The target was an mRNA interferase from Helicobacter.

Target sequence: MIAKKYTPDLGDVVSLDFIPSEETNTSEANPQEAKDIKPKQRLAVVLSPITYNKASGLCVCVPITSQIRDYPFEVPITLKTKMMILADQIKSVDFAQRNATPITKIHISKIYQIKKLLASLLGLQFALN

Starting binder sequence: MKFSKKTAEKLAAAIILLYFDEFVKKNGEVSKKDIIKFLRLLAKRFPKFRKTFNKFIKKVKKN

Predicted complex (target, then binder):
């Protein structure tokens, strides 16, 4: 019968539903935003392997933004337009709860770039403490 | 210990990513029980992130 379900895999670019309570951005109520009923979508790159994702129901990912900030943890990517992967905004998400939908797959060289930045982030945080 | 909740979650996610390959069994067989064991080992290895890894374990059990 129907057994189709998507499990994110390493290198997938996915669309995720926005969940404000899991984001610690300034989510102070904005009446103008309350008028938008349509769920907002976010793009992200999956960094965890499918074996982890399938068994856990979670995936580790980093967001993609169209805003270019000249920021050390940005990794450039071209989808339809030039965008930036924010390597330091890594998080673990419930991909079924976020309705993860596959968009495309990125080149492995970008995965290596992201992982190098994450290793540097961990070294910096541990050294400062 | 000066990690905000947001920063602790970011670093714990990065730790998962960087250490999972070391944990993976050679035939690629990984169950939910294995993931929980892995996260418990990380909580022991990185006690500063114990609360965050315990939060991830609870999420895994719910899935």
């Amino acid at each position: 019968m129907i057994a189709k379900k998507y499990t994110p895999d390493l290198g997938d670019v996915v669309s995720l539903d926005f969940i404000p309570s899991e984001e610690t951005n300034t989510s102070e109520a904005n009446p103008q935003e309350a008028k938008d009923i349509k769920p907002k979508q976010r793009l992200a790159v999956v960094l965890s392997p499918i074996t982890y994702n399938k068994a856990s129901g979670l995936c580790v990912c980093v967001p993609i933004t169209s805003q270019i900030r000249d920021y050390p943890f940005e990794v450039p990517i071209t989808l339809k337009t030039k965008m930036m992967i924010l390597a330091d905004q890594i998080k673990s998400v419930d991909f079924a709860q976020r309705n993860a939908t596959p968009i495309t797959k990125i080149h492995i060289s970008k995965i290596y770039q992201i992982k190098k930045l994450l290793a540097s982030l961990l070294g910096l945080q541990f050294a400062l403490n | 210990m000066k990690f905000s909740k947001k920063t602790a979650e970011k670093l714990a996610a990065a730790i998962i990513l960087l250490y999972f390959d070391e944990f993976v069994k050679k035939n690629g067989e990984v169950s939910k029980k294995d993931i929980i064991k892995f996260l418990r080992l990380l909580a022991k290895r990185f006690p500063k992130f114990r609360k965050t890894f315990n939060k991830f374990i609870k999420k895994v059990k719910k899935n």

All structures and outcomes here were computed predictions, and none was measured in an assay.

Binding was first evaluated for M1L/K10I/K32I, which was predicted to hurt it badly. In the binder's first helix, K10 had lain against target Q89 and hydrogen-bonded to it. Isoleucine could not form that bond and only grazed the target loop, while binder L11 lost target L121 and Q125. Positions 1 and 32 had made little contact, so K10I was the likeliest cause, though it was not tested alone.

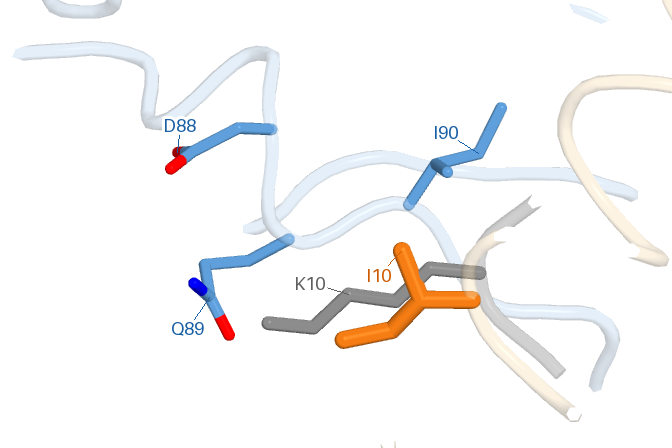
Binder mutation K10I, with the old side chain in gray, the new one in orange, and target D88, Q89 and I90 in blue. The close-ups each come from a single predicted structure, whose polar contacts are dashed; the description keeps to bonds found in a majority of the models.

When L11F/A14I/F46H was applied to the starting design, modelled binding weakened sharply. Binder L11 had rested on target L121, L122 and Q125, A14 on target I90 and L122, and F46 on target F126. The mutant could not be placed reliably, so its contacts were unknown. Larger side chains at 11 and 14 may have crowded a closely fitting helix face.

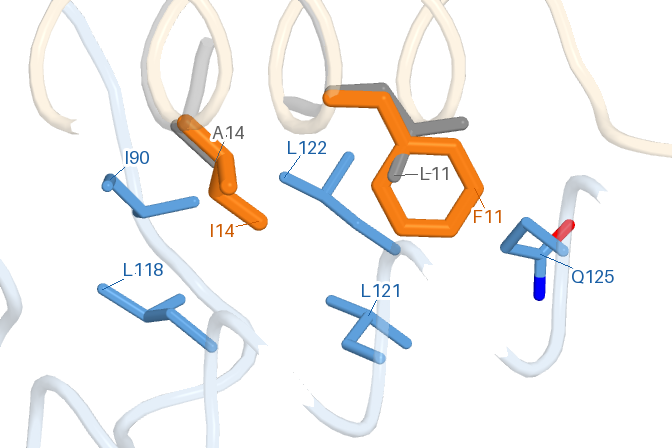
Binder mutations L11F and A14I laid onto the earlier pose, with target I90, L118, L121, L122 and Q125.

I15M/I35V/V60L in the binder was expected to lower affinity greatly. The mutations touched all three helices: I15 had met target L122, I35 had covered target Y52, A55 and S56, and binder V60 had met target S56 and L58. No dependable pose emerged. All three replacements were hydrophobic, which suggested that shape mattered at one or more of these sites.

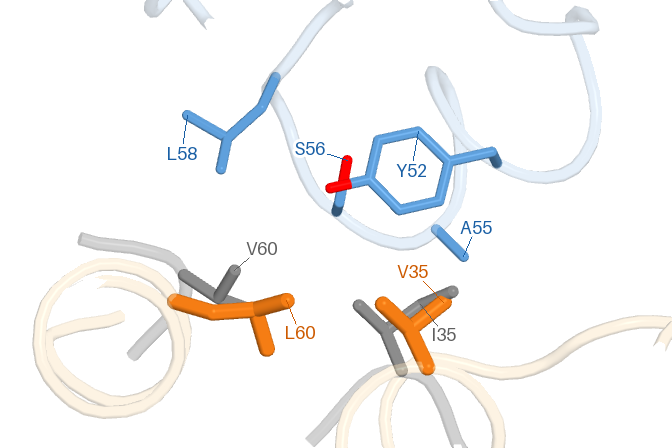
Binder mutations I35V and V60L, with target Y52, A55, S56 and L58.

Against the target, the K10R/I16E/K59P mutant was predicted to perform far worse than the baseline, still the starting design. The original residues had contacted target Q89, Y52 and L58, respectively, and the mutant's placement was uncertain. Proline may have disrupted the third helix, or glutamate may have been costly to bury beside target Y52, but the effects could not be separated.

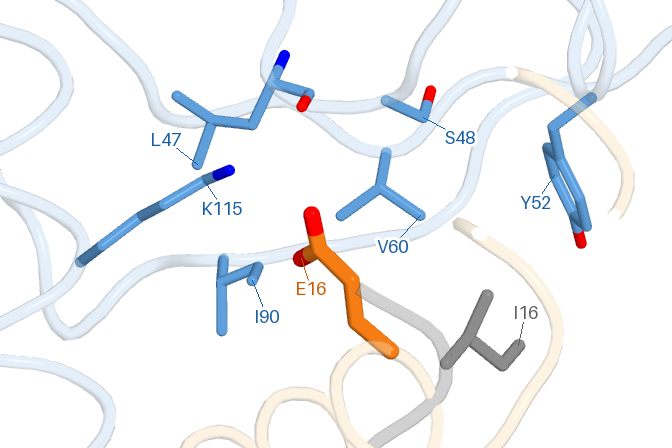
Binder mutation I16E laid onto the earlier pose, with target L47, S48, Y52, V60, I90 and K115.

Binding was next computed for L11Y/F20W/K32F, which hurt it severely. Binder L11 had fitted against the target helix bearing L121, L122 and Q125, and F20 against target P49 and Y52, whereas K32 had only brushed target A55. The mutant had no trustworthy pose. One possible reading was that the sites at 11 or 20 lacked room for larger aromatics.

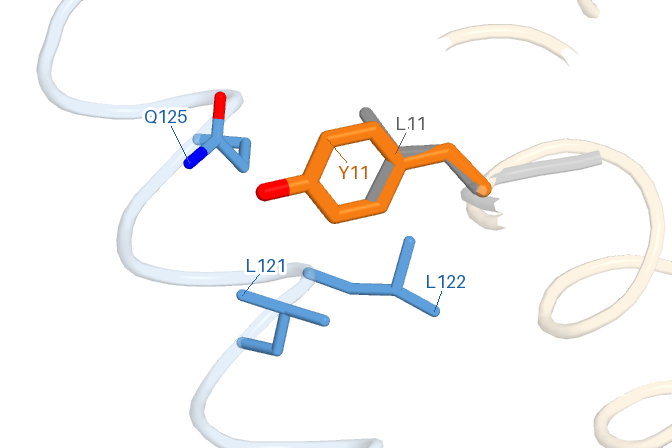
Binder mutation L11Y laid onto the earlier pose, with target L121, L122 and Q125.

With K48E applied, predicted binding strengthened, and this mutant became the baseline. The lysine, in a binder loop, had made only glancing contact with target N129, and the glutamate had no consistent partner, so the contacts did not explain the gain. Reversing a charge on this lysine-rich binder might have eased electrostatic repulsion.

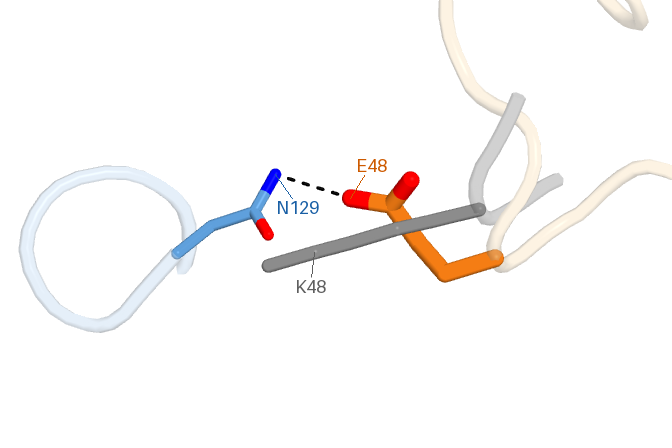
Binder mutation K48E, with target N129.

K10R/I16T/K58R, added to the K48E binder, was expected to raise affinity, and all three mutations were carried forward. R10 lay against target Q89 and I90, without the lysine's hydrogen bond. T16 kept the contact with target Y52, R58 stayed off the target, and binder L17 gained target S48 and V60. The smaller threonine may have let the first helix settle closer, although no single mutation could be credited. K10R had also appeared in K10R/I16E/K59P, which pointed to its companions as the trouble there.

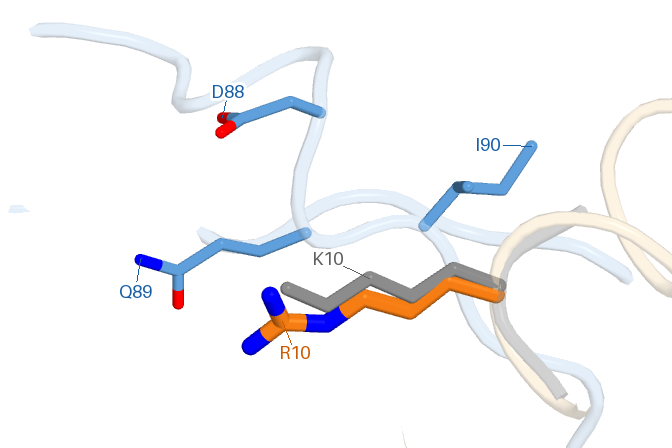
Binder mutation K10R, with target D88, Q89 and I90.

The L17K mutant performed far worse than the new baseline in the predictions. From the first helix, L17 had nestled among target L47, S48, V60 and K115. Lysine held none of these contacts, the binder shifted, and its R10 and L18 lost target I90 and A119, respectively. This single mutation suggested that the site needed a hydrophobic residue, since a lysine there would have to bury its charge near that of target K115.

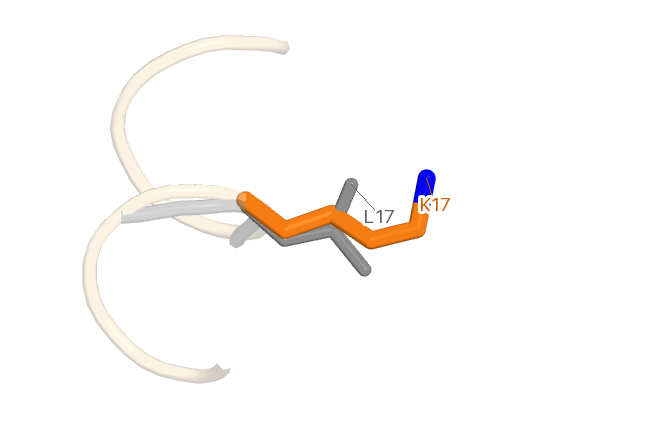
Binder mutation L17K, with the old binder laid onto the new pose and no target residue drawn.

Binding was evaluated for A13W, which hurt it greatly in the prediction. The first-helix alanine had sat against target I90 and K91, and tryptophan reached target V60, I90 and S92. Elsewhere, binder F3, A14 and L17 picked up target Q125, L118 and I90, respectively, but A14 lost target I90, T16 lost target Y52, and L17 lost target K115. The large ring probably pushed the helix out of its close fit, at a cost the new contacts did not repay.

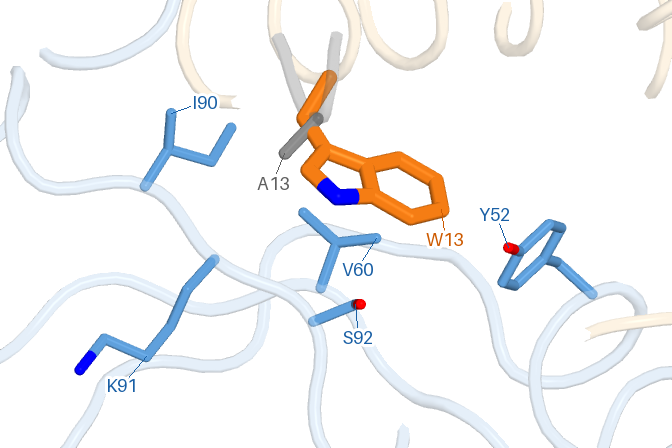
Binder mutation A13W, with target Y52, V60, I90, K91 and S92.

When Y19S/E29K/K59E was applied, binding was predicted to strengthen, and the mutant became the baseline. Positions 19 and 29 had no lasting contact with the target before or after, and E59 in the third helix leaned on target L58 as the lysine had. Binder F38 gained target Y52, while the salt bridge from binder D21 to target K115 disappeared. The added aromatic packing may have helped, but the contacts did not reveal which mutation was responsible.

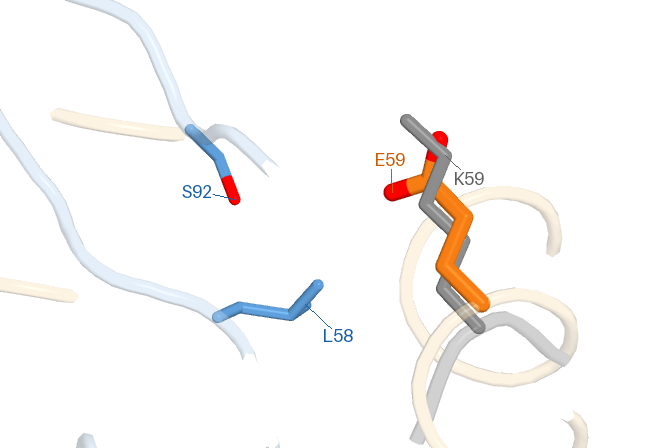
Binder mutation K59E, with target L58 and S92.

A14R/L18V/E59L in this binder was expected to lower affinity. R14 kept target I90 but lost L122. L18 had covered target K115, L118 and A119, whereas the shorter valine merely grazed target A127. L59 still met target L58. Binder L11 also lost target L121 and Q125, and I15 lost target L122, suggesting that a long charged residue at 14, a shorter one at 18, or both had loosened the helix-to-helix packing.

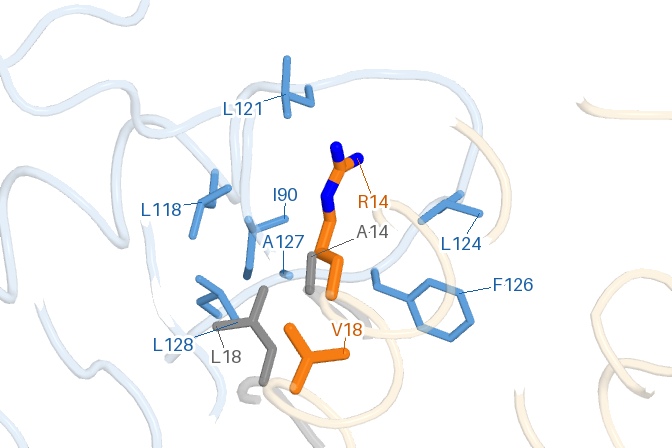
Binder mutations A14R and L18V, with target residues including I90, L118, L121 and A127.

Against the target, K29P/S31N/F56W was predicted to perform on par with the baseline, and it was not kept. In the binder loop, position 29 stayed clear of the target and 31 still only skimmed target A55. In the third helix, W56 retained target S92 and added L58, but binder E59 lost that same leucine and F49 lost target F126. The gain and losses may have cancelled.

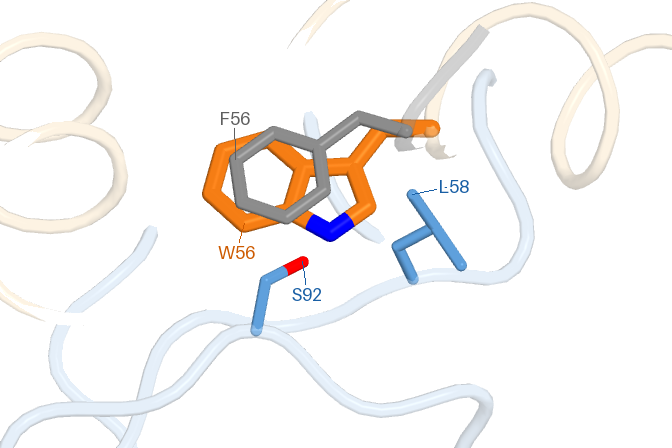
Binder mutation F56W, with target L58 and S92.

Binding was computed for I15A/I35F/E59Y, which hurt it. A15 scarcely reached target L122, on which the isoleucine had rested, while F35 and Y59 kept their predecessors' partners. Binder F3 and E48 gained target Q125 and F126, respectively, but A14 lost target I90, F38 lost target Y52, and N63 lost its hydrogen bond to target D94. A gap at 15 or crowding around 35 could each have contributed.

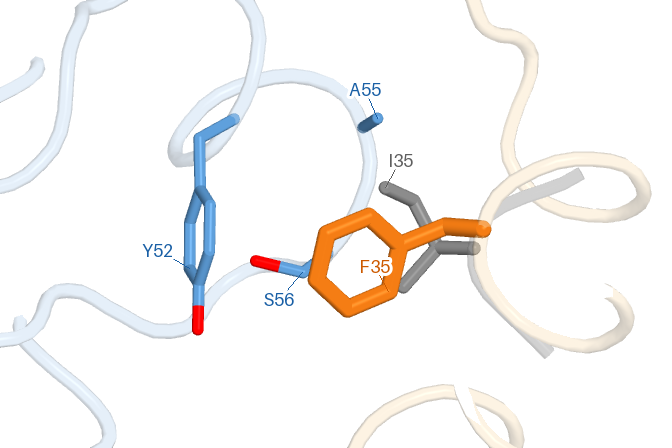
Binder mutation I35F, with target Y52, A55 and S56.

When V30L was applied, modelled binding weakened. Both side chains at this binder loop position made only marginal contact with target T51 and A55. The mutant even regained the salt bridge from binder D21 to target K115, along with the contact between binder F46 and target F126, so the contacts left the decline unexplained.

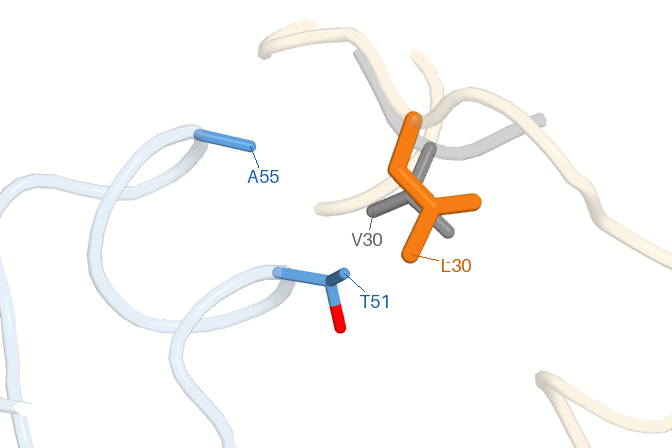
Binder mutation V30L, with target T51 and A55.

R10H/K32S/F56L was expected to leave affinity about the same, and the baseline stood. H10 lay against target Q89 and hydrogen-bonded both to it and to the backbone of target I90. S32 remained at the fringe near target A55, and L56 traded target S92 for L58. Binder F46 gained target F126, while L17 lost target V60 and N63 lost its bond to target D94. The new hydrogen bonds may have been offset by these losses.

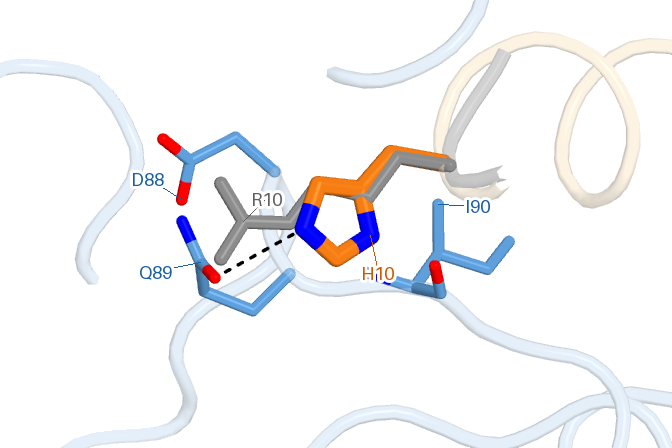
Binder mutation R10H, with target D88, Q89 and I90.

The N63T mutant roughly matched the baseline in predicted binding and was not adopted. At the binder's C-terminus, both residues touched target G57, but threonine hydrogen-bonded to the backbone of target S56 where asparagine had bonded to target D94. One small polar residue apparently served as well as the other.

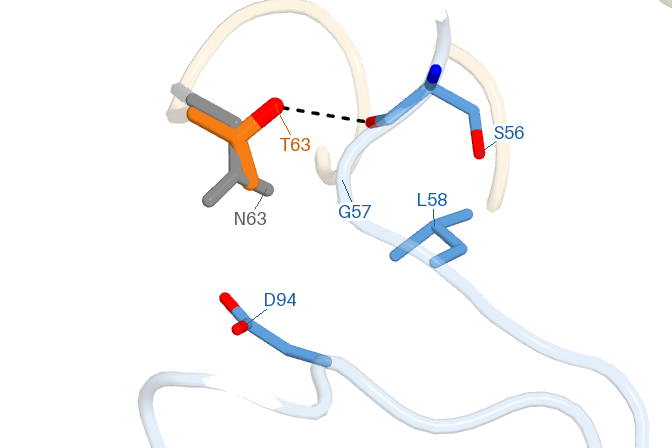
Binder mutation N63T, with target S56, G57, L58 and D94.

The best design overall was the baseline established by Y19S/E29K/K59E, which carried K10R/I16T/Y19S/E29K/K48E/K58R/K59E relative to the start. It was predicted to bind far better than the starting design, and its interface was modelled with confidence.

Final binder sequence: MKFSKKTAERLAAAITLLSFDEFVKKNGKVSKKDIIKFLRLLAKRFPEFRKTFNKFIREVKKN

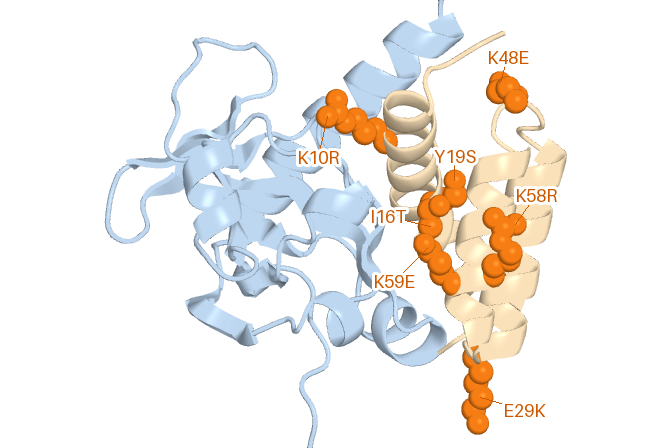
The whole final complex, with the target in pale blue, the binder in pale orange, and side chains that differ from the start as orange spheres.

The predictions favored a binder whose first helix carried the interface on a closely fitted hydrophobic face. The clearest evidence, from single mutations, was for leucine over lysine at 17, among target L47, S48, V60 and K115, and for alanine over tryptophan at 13, against target I90 and K91. Combined mutants gave less direct support for keeping alanine at 14, aliphatic L11, I15 and L18 along the target helix from K115 to Q125, and F20 and I35 around target Y52. The best design also placed T16 and F38 against that tyrosine. Binder position 10 appeared to suit a polar side chain able to reach target Q89, such as arginine or histidine.

The binder's C-terminal region, facing target S56, G57, L58 and S92, was more forgiving in the predictions. It accepted phenylalanine, tryptophan or leucine at 56 and asparagine or threonine at 63, with binder E59 and V60 retained against target L58. Positions with little direct contact mattered too, as glutamate was favored over lysine at 48 and valine over leucine at 30. The predictions disfavored a positive charge at 17 and bulk at 13 and, less certainly, larger residues at 11 and 14, shorter ones at 15 and 18, isoleucine at 10, glutamate at 16 and proline in the third helix. Added contacts did not reliably improve predicted binding, particularly when they came at the expense of the first helix's fit.